Interviewer: The target is a GFA family protein from Pseudomonadota.

Target sequence: MSDRLYTASCLCGGVRIDLSAEPGAIDICHCSMCRKAQGSAFASNAPVDARAVSLVSGSELLASYASSPGHERVFCRKCGSPLFSRNARHPGVLRIRMGIVNEPVGARPHAHYHVESKANWWDINDDLPRRYAPNDDIPPGTE

Starting minibinder sequence: QTLRERFVDLLNRYEAGDEEVADDLYLAGQALLNSRDPEDRRLIKKKYSRYRAFLDEHPDYFPF

Structure prediction before any mutation:
């Protein structure tokens, strides 16, 4: 019996991951750390049950950067592809970088986070909620 | 057990003090938010204030 729903891989193909669960709601994070880690205007990531993530190959290619105590950003040391992040306080959850998932997914973007740090050269053109800080869920432009 | 039934069970258990279900509760809520099933959407809307309260206690679920 196969329970694989998706495959994910880094740019060089050396790291291969199977997902046996649908990713959750996709977060679009505009914080400066995400922009630097992705080399992009934002990061697109979604939570996945850690028990549903199977590393098929390339464990020797995994490297990590501890951006704060207990929080790691995992990437392929060979090609640099960001893969996922994890927080030691929440070991049951991995946040997959949606760009590495190979098949069409059902998951969709649900909100923008840290919009106060949005790249000035990028415009948000959707109607998704915009969140500005962890304790402020009412963005200025939502009437 | 349906996704809705699981979510409600986890939410009730969390509110009764079982902090070990937090990751499962978070994941179940995220799945409901992503669901195209109208019943799932109604349930998460109905329970959203309680789910939001849980999320506010755990701001570090939103990883960078």
């Amino acid at each position: 019996m196969s329970d694989r729903l998706y495959t994910a891989s880094c740019l060089c193909g050396g790291v291969r991951i199977d997902l046996s669960a649908e990713p959750g709601a996709i977060d679009i994070c505009h914080c400066s750390m995400c922009r630097k880690a992705q080399g992009s205007a934002f990061a697109s990531n979604a939570p996945v049950d850690a028990r549903a993530v199977s590393l098929v190959s390339g464990s020797e290619l995994l490297a990590s950067y501890a951006s704060s105590p207990g929080h790691e950003r995992v990437f392929c040391r060979k090609c640099g592809s960001p893969l996922f992040s994890r927080n030691a306080r929440h070991p049951g959850v991995l946040r997959i970088r949606m760009g590495i998932v190979n098949e069409p997914v059902g998951a969709r973007p649900h909100a923008h986070y840290h919009v106060e740090s949005k790249a000035n050269w990028w415009d948000i053109n959707d109607d998704l909620p915009r969140r500005y800080a962890p304790n402020d869920d009412i963005p200025p432009g939502t009437e | 057990q349906t996704l809705r039934e699981r979510f409600v069970d986890l939410l009730n258990r969390y509110e009764a003090g079982d902090e070990e279900v937090a990751d499962d509760l978070y994941l179940a809520g995220q799945a409901l938010l992503n669901s195209r099933d109208p019943e799932d959407r109604r349930l998460i809307k109905k329970k959203y204030s309680r789910y939001r309260a849980f999320l506010d206690e755990h701001p570090d679920y939103f990883p960078f």

All structures and effects on binding here are computed, not measured.

What happens when the binder takes p.Tyr26Phe/p.Asp56Tyr/p.Tyr61His?

Designer: Predicted affinity falls sharply, so the starting design remains the parent sequence. There, binder Tyr26 hydrogen-bonds to target Arg95, binder Tyr61 bonds to and rests against target His90, and binder Asp56 lies near the like-charged target Asp137. The mutant cannot be placed reliably, and no single edit can be blamed.

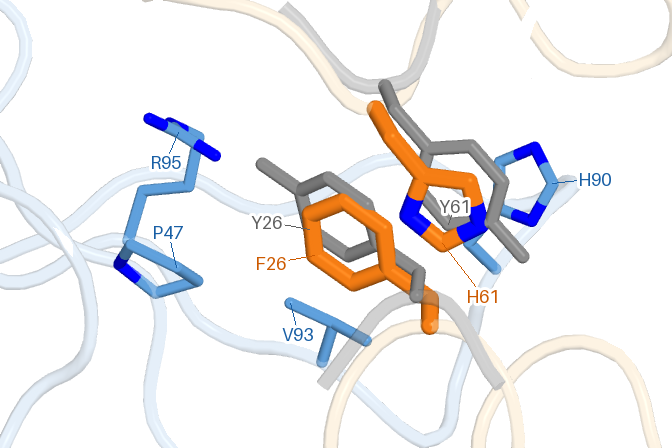
Edits p.Tyr61His/p.Tyr26Phe, with old side chains gray and new ones orange, beside target Pro47, His90, Val93 and Arg95 in blue. The close-ups each come from a single predicted structure, whose polar contacts are dashed; only those that persist from model to model count as bonds in the text.

Interviewer: How does p.Asn34Thr/p.Asp60Gln fare?

Designer: It comes out behind in the prediction. Asn34, on the binder's second helix, hydrogen-bonds to target His110 and the backbone of target Pro23 and Arg108, whereas threonine only touches target Gly24 and Ala25. In the binder's tail loop, Gln60 gives up aspartate's salt bridge to target Arg89 and bonds to target Asn87 and His90. Either loss could matter.

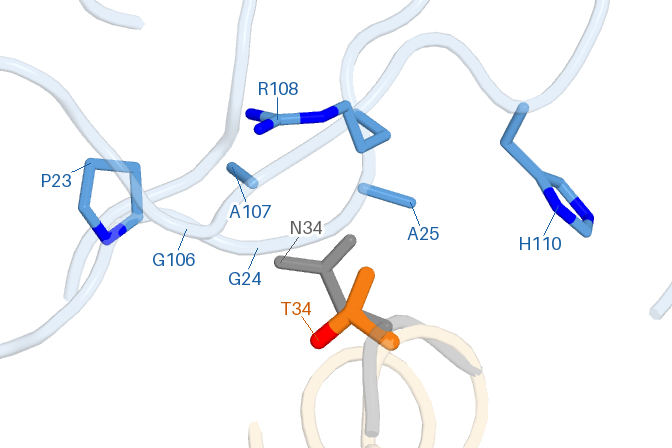
Edit p.Asn34Thr among target Pro23, Gly24, Ala25, Arg108 and His110.

Interviewer: And p.Tyr26Arg/p.Asp60Asn?

Designer: This mutant underperforms badly in silico, with no dependable binding arrangement. Binder Tyr26 lies against target Pro47 and Val93, a nonpolar patch that probably suits a ring better than a charged arginine. Binder Asn60 also lacks the charge that pairs with target Arg89, so the effects are entangled.

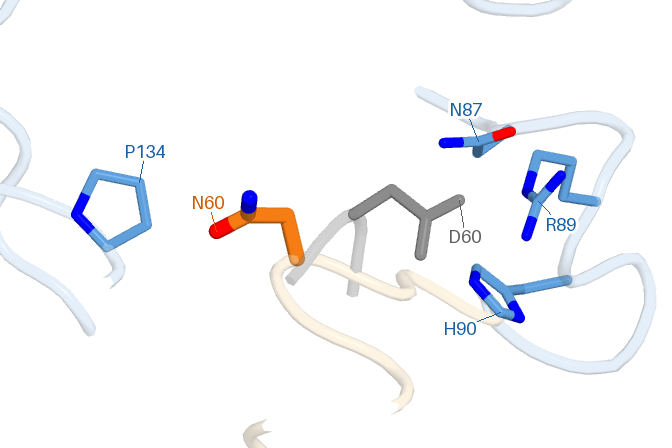
Edit p.Asp60Asn, laid onto the parent sequence's pose, near target Asn87, Arg89 and His90.

Interviewer: What about p.Leu27Tyr/p.Leu33Glu/p.Phe64Gly?

Designer: It is expected to hurt greatly, and no credible complex emerges. Three hydrophobic binder residues change together: Leu27 against target Pro47, Val48 and Val93, Leu33 against target His110, and the terminal Phe64 against target Cys31, Met33 and His114. Added bulk, added charge or the missing ring could each be responsible.

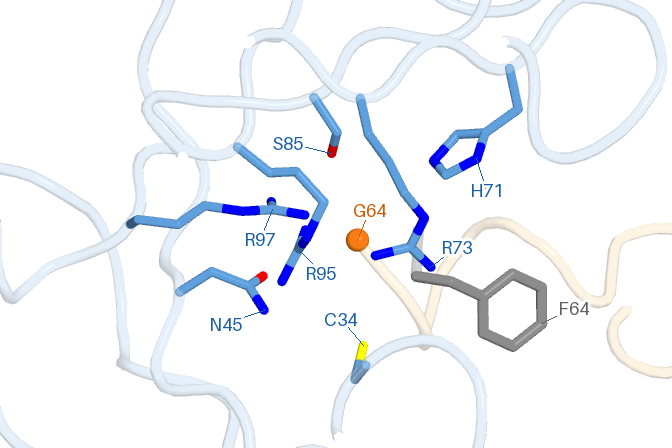
Edit p.Phe64Gly with target Cys34, Ser85, Arg95 and Arg97.

Interviewer: What does p.Asp23Glu/p.Leu33Ile do?

Designer: Predicted affinity drops steeply, although both edits conserve chemistry. Binder Asp23, on the second helix, hydrogen-bonds to target His90 and the backbone of target Gly92, where glutamate may be too long. Isoleucine branches close to the backbone and may suit that helix less than leucine. Without a trustworthy pose, both ideas remain guesses.

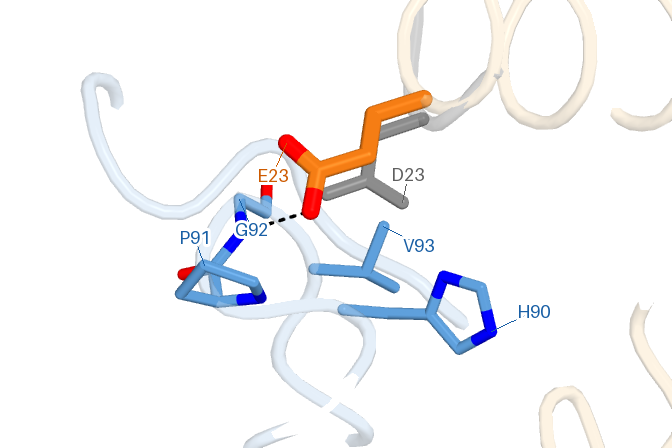
Edit p.Asp23Glu beside target His90, Pro91, Gly92 and Val93.

Interviewer: How about p.Tyr26Phe/p.Pro63Trp?

Designer: It comes out far ahead in the prediction and becomes the parent sequence. Binder Phe26 loses the hydroxyl's bond to target Arg95 but stays against target Pro47 and Val93. Where binder Pro63 touches target Arg95, tryptophan reaches target His71, Asn87 and Asn135, and binder Phe64 gains contact with target Asp27, Cys29 and Arg95. The tail may be better seated, though neither edit is isolated.

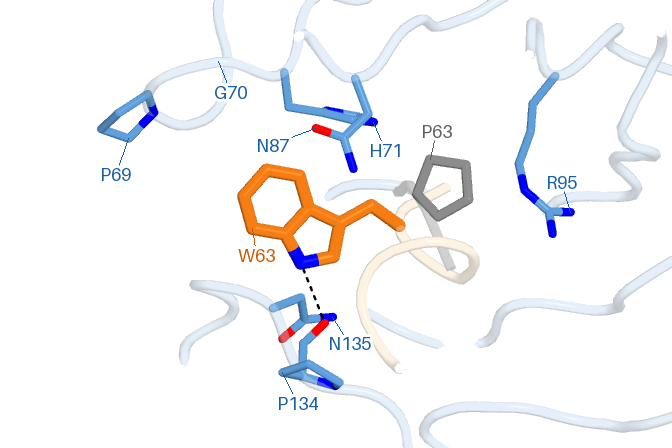
Edit p.Pro63Trp with target His71, Asn87, Arg95 and Asn135.

Interviewer: What comes of p.Asp23Ser/p.Pro59Ala/p.Asp60Glu?

Designer: A large fall in predicted affinity. Binder Ser23 only grazes target His90, Gly92 and Val93, losing aspartate's hydrogen bonds. Binder Glu60 still bonds to target His90 but forms no salt bridge with target Arg89, while binder Ala59 touches target Pro134 as proline does. Side-chain length at 23 or 60 is the likelier problem.

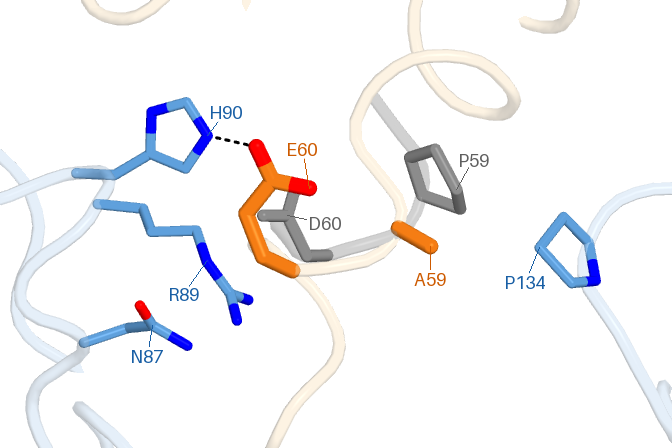
Edits p.Asp60Glu/p.Pro59Ala near target Asn87, Arg89, His90 and Pro134.

Interviewer: And p.Phe26Tyr/p.Gln30Arg/p.Ile44Arg?

Designer: It comes out about level in the prediction, so the parent sequence stays. Binder Tyr26 recovers the bond to target Arg95, and binder Arg30 adds a salt bridge to target Asp27. Position 44, on the binder's third helix, has no lasting target contact either way. Losses elsewhere, including binder Tyr48's bond to target Arg131, may offset the gains.

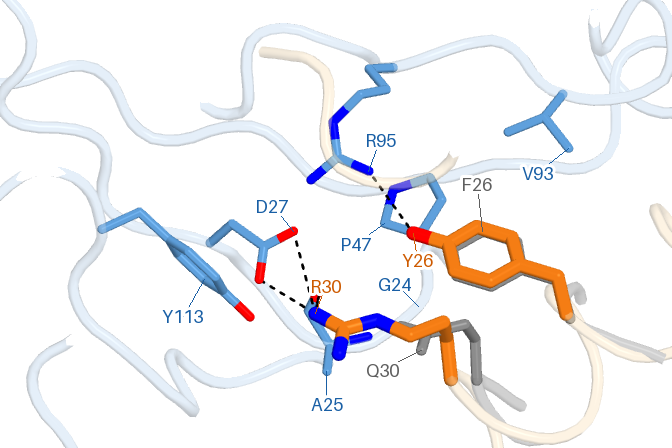
Edits p.Gln30Arg/p.Phe26Tyr with target Ala25, Asp27, Pro47 and Arg95.

Interviewer: Where does p.Phe26Tyr/p.Phe62Arg/p.Phe64Trp land?

Designer: Far behind in the prediction. Binder Arg62 trades phenylalanine's packing against target Asp27 and Tyr113 for a salt bridge to target Asp137. The bulkier binder Trp64 loses contact with target Arg95 and the backbone bond to target Arg97. Since p.Phe26Tyr also appears in the level mutant, suspicion falls on the tail edits.

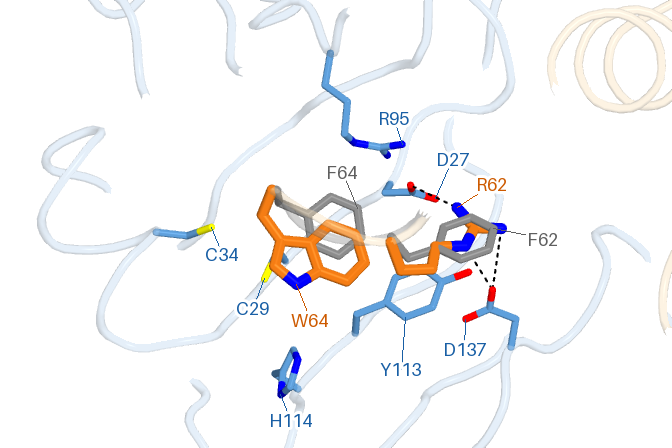
Edits p.Phe64Trp/p.Phe62Arg among target Asp27, Cys29, Arg95, Tyr113 and Asp137.

Interviewer: What happens with p.Asp23Met/p.Gln30Tyr?

Designer: The pair underperforms in silico. Binder Met23 still touches target Gly92 and Val93 but loses the hydrogen bonds to target His90 and Gly92. Binder Tyr30 reaches further than glutamine, bonding to target Asp27 and His110. The loss at 23 may outweigh whatever that adds.

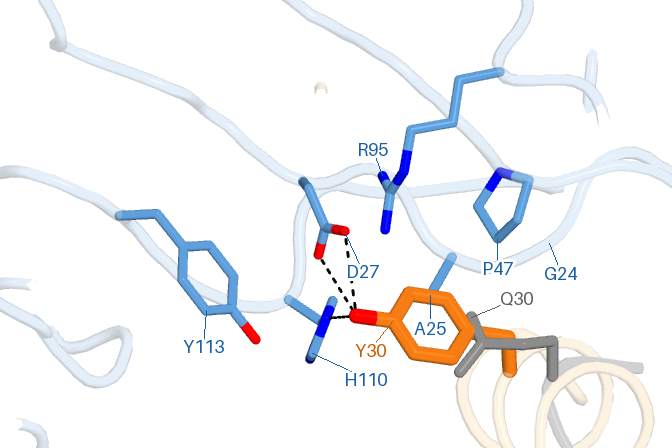
Edit p.Gln30Tyr beside target Gly24, Ala25, Asp27, Pro47 and His110.

Interviewer: And p.Tyr61Asp?

Designer: Predicted affinity falls heavily. Binder Tyr61 rests on target His90 and Val93, with its backbone bonded to target Arg95. With aspartate the pose shifts, and it takes over the bonds to target Asn87, Arg89 and His90 that binder Asp60 loses. The ring probably helps hold the tail in register.

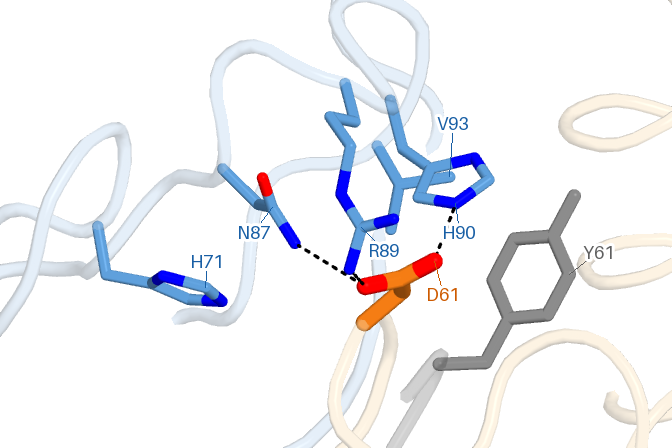
Edit p.Tyr61Asp with target Asn87, Arg89, His90 and Val93.

Interviewer: What about p.Gln30Tyr alone?

Designer: It outperforms in silico and joins the parent sequence. Glutamine touches target Pro47 and bonds to the backbone of target Ala25. Tyrosine also spreads over target Gly24, Asp27 and His110, hydrogen-bonding to the latter two, so a ring with a polar tip seems to suit this mixed surface. That points to p.Asp23Met as the liability in the earlier pair.

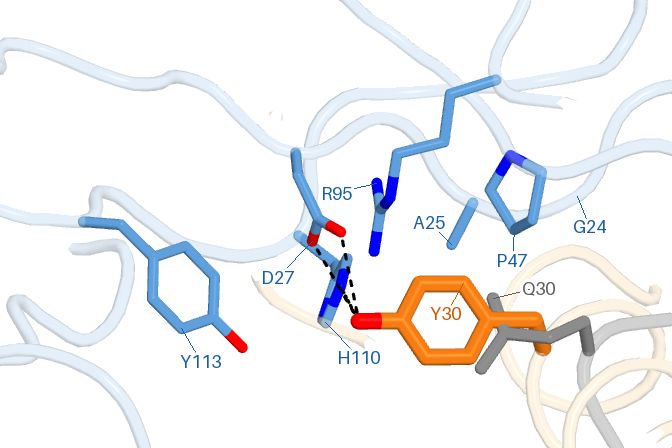
Edit p.Gln30Tyr among target Gly24, Ala25, Asp27, Pro47 and His110.

Interviewer: How does p.Ile44Met/p.Asp60Ser/p.Trp63Gly do?

Designer: Predicted affinity rises, and all three edits are carried forward. Binder Met44 makes no persistent target contact. Binder Ser60 keeps the bond to target His90 but loses the salt bridge to target Arg89, and binder Gly63 scarcely reaches target His71, where tryptophan rests. The contacts don't explain the gain, but neither that salt bridge nor the tryptophan appears essential.

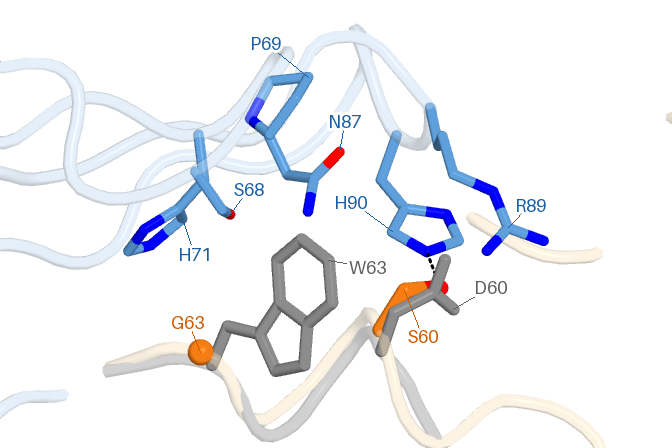
Edits p.Trp63Gly/p.Asp60Ser near target His71, Asn87, Arg89 and His90.

Interviewer: What is the effect of p.Leu33Gln?

Designer: It is expected to hurt. Binder Leu33 lies against target Ala25 and His110, whereas glutamine finds no stable partner. Nearby, binder Tyr30 and Asn34 lose bonds to the backbone of target Ala25 and Arg108, respectively, suggesting that leucine's nonpolar packing steadies this end of the helix.

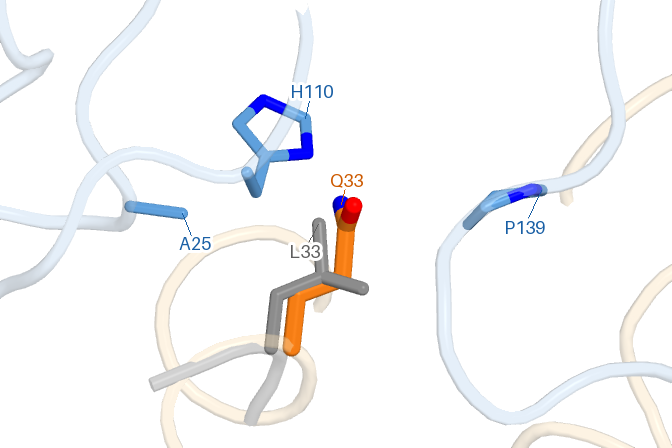
Edit p.Leu33Gln beside target Ala25, His110 and Pro139.

Interviewer: And p.Asn34Leu?

Designer: That mutant falls behind in the prediction. Binder Asn34 hydrogen-bonds to the backbone of target Pro23, Gly24 and Arg108. Leucine fits against the same region without those bonds, and exposed backbone probably wants a polar partner.

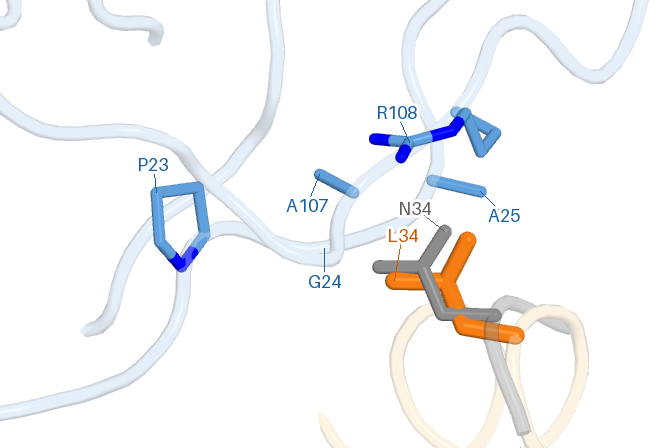
Edit p.Asn34Leu with target Pro23, Gly24, Ala25, Ala107 and Arg108.

Interviewer: What does p.Asp23Ser/p.Phe26Leu/p.Tyr30Phe give?

Designer: Much lower predicted affinity. Binder Ser23 again hardly meets the target loop around Gly92. Binder Leu26 keeps phenylalanine's partners, target Pro47 and Val93, while binder Phe30 packs broadly but has no hydroxyl for target Asp27. The missing hydrogen bonds are plausible causes, though the edits cannot be separated.

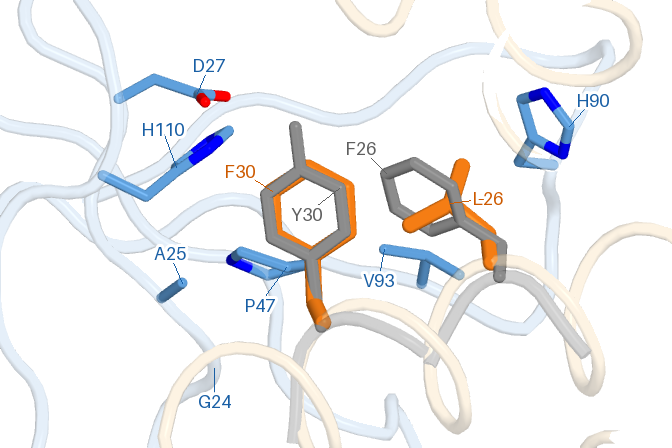
Edits p.Tyr30Phe/p.Phe26Leu among target Ala25, Asp27, Pro47, Val93 and His110.

Interviewer: How about p.Leu33Met/p.Gly63Val/p.Phe64Leu?

Designer: It underperforms the parent sequence in silico. Binder Met33 keeps leucine's contacts, and binder Val63 gains packing and a backbone bond with target His71. Binder Leu64, however, loses contact with target Asp27 and Cys34 and the backbone bond to target Ser85, so it may fill that site less well than phenylalanine.

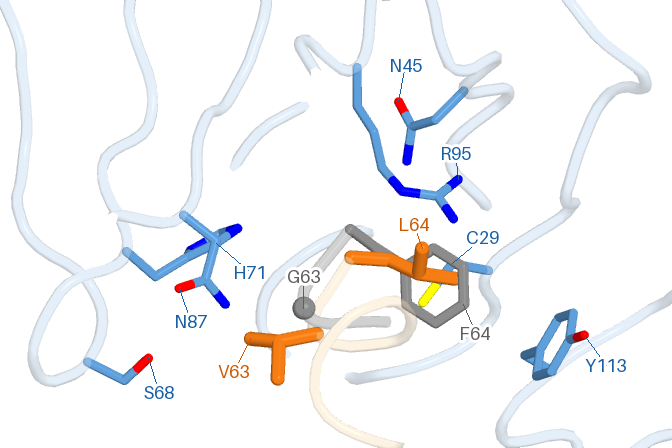
Edits p.Phe64Leu/p.Gly63Val near target Cys29, His71, Arg95 and Tyr113.

Interviewer: Which design is best overall?

Designer: The one carrying p.Tyr26Phe/p.Gln30Tyr/p.Ile44Met/p.Asp60Ser/p.Pro63Gly relative to the start. It comes out far ahead of the starting design in the prediction, with a confidently modelled interface.

Its sequence is: QTLRERFVDLLNRYEAGDEEVADDLFLAGYALLNSRDPEDRRLMKKKYSRYRAFLDEHPSYFGF

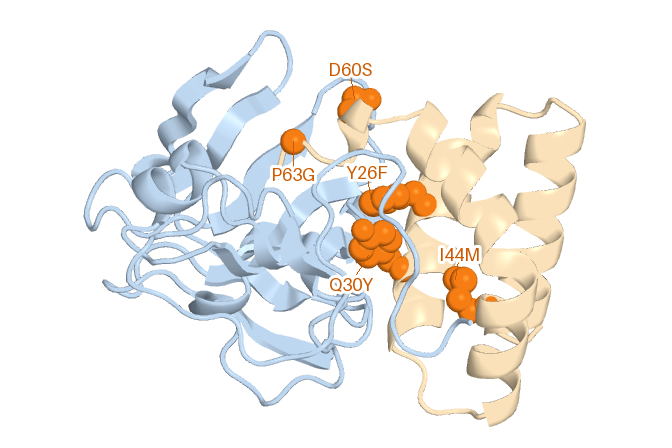
The whole final complex, with the target pale blue, the binder pale orange and side chains that differ from the start as orange spheres.

Interviewer: What does this target want from a binder?

Designer: The predictions favor an interface carried by the binder's second helix and tail. On the helix, they favor short hydrogen-bonding residues facing target backbone: Asp23 at target Gly92, and Asn34 at target Pro23, Gly24 and Arg108. Between them, the binder's nonpolar Phe26 and Leu27 cover target Pro47 and Val93, its Tyr30 packs and bonds with target Asp27, and its Leu33 meets target Ala25 and His110.

In the binder's tail, they favor rings: Tyr61 at target His90, Phe62 at target Tyr113, and Phe64 among target Cys29, Arg95 and Tyr113. Small residues can serve at binder positions 60 and 63.

They argue against glutamine at binder position 33, leucine at 34, aspartate at 61 and methionine at 23. Other replacements of binder Asp23, arginine at 26 or 62, and resizing Phe64 also look unfavorable, although that evidence comes only from combined edits.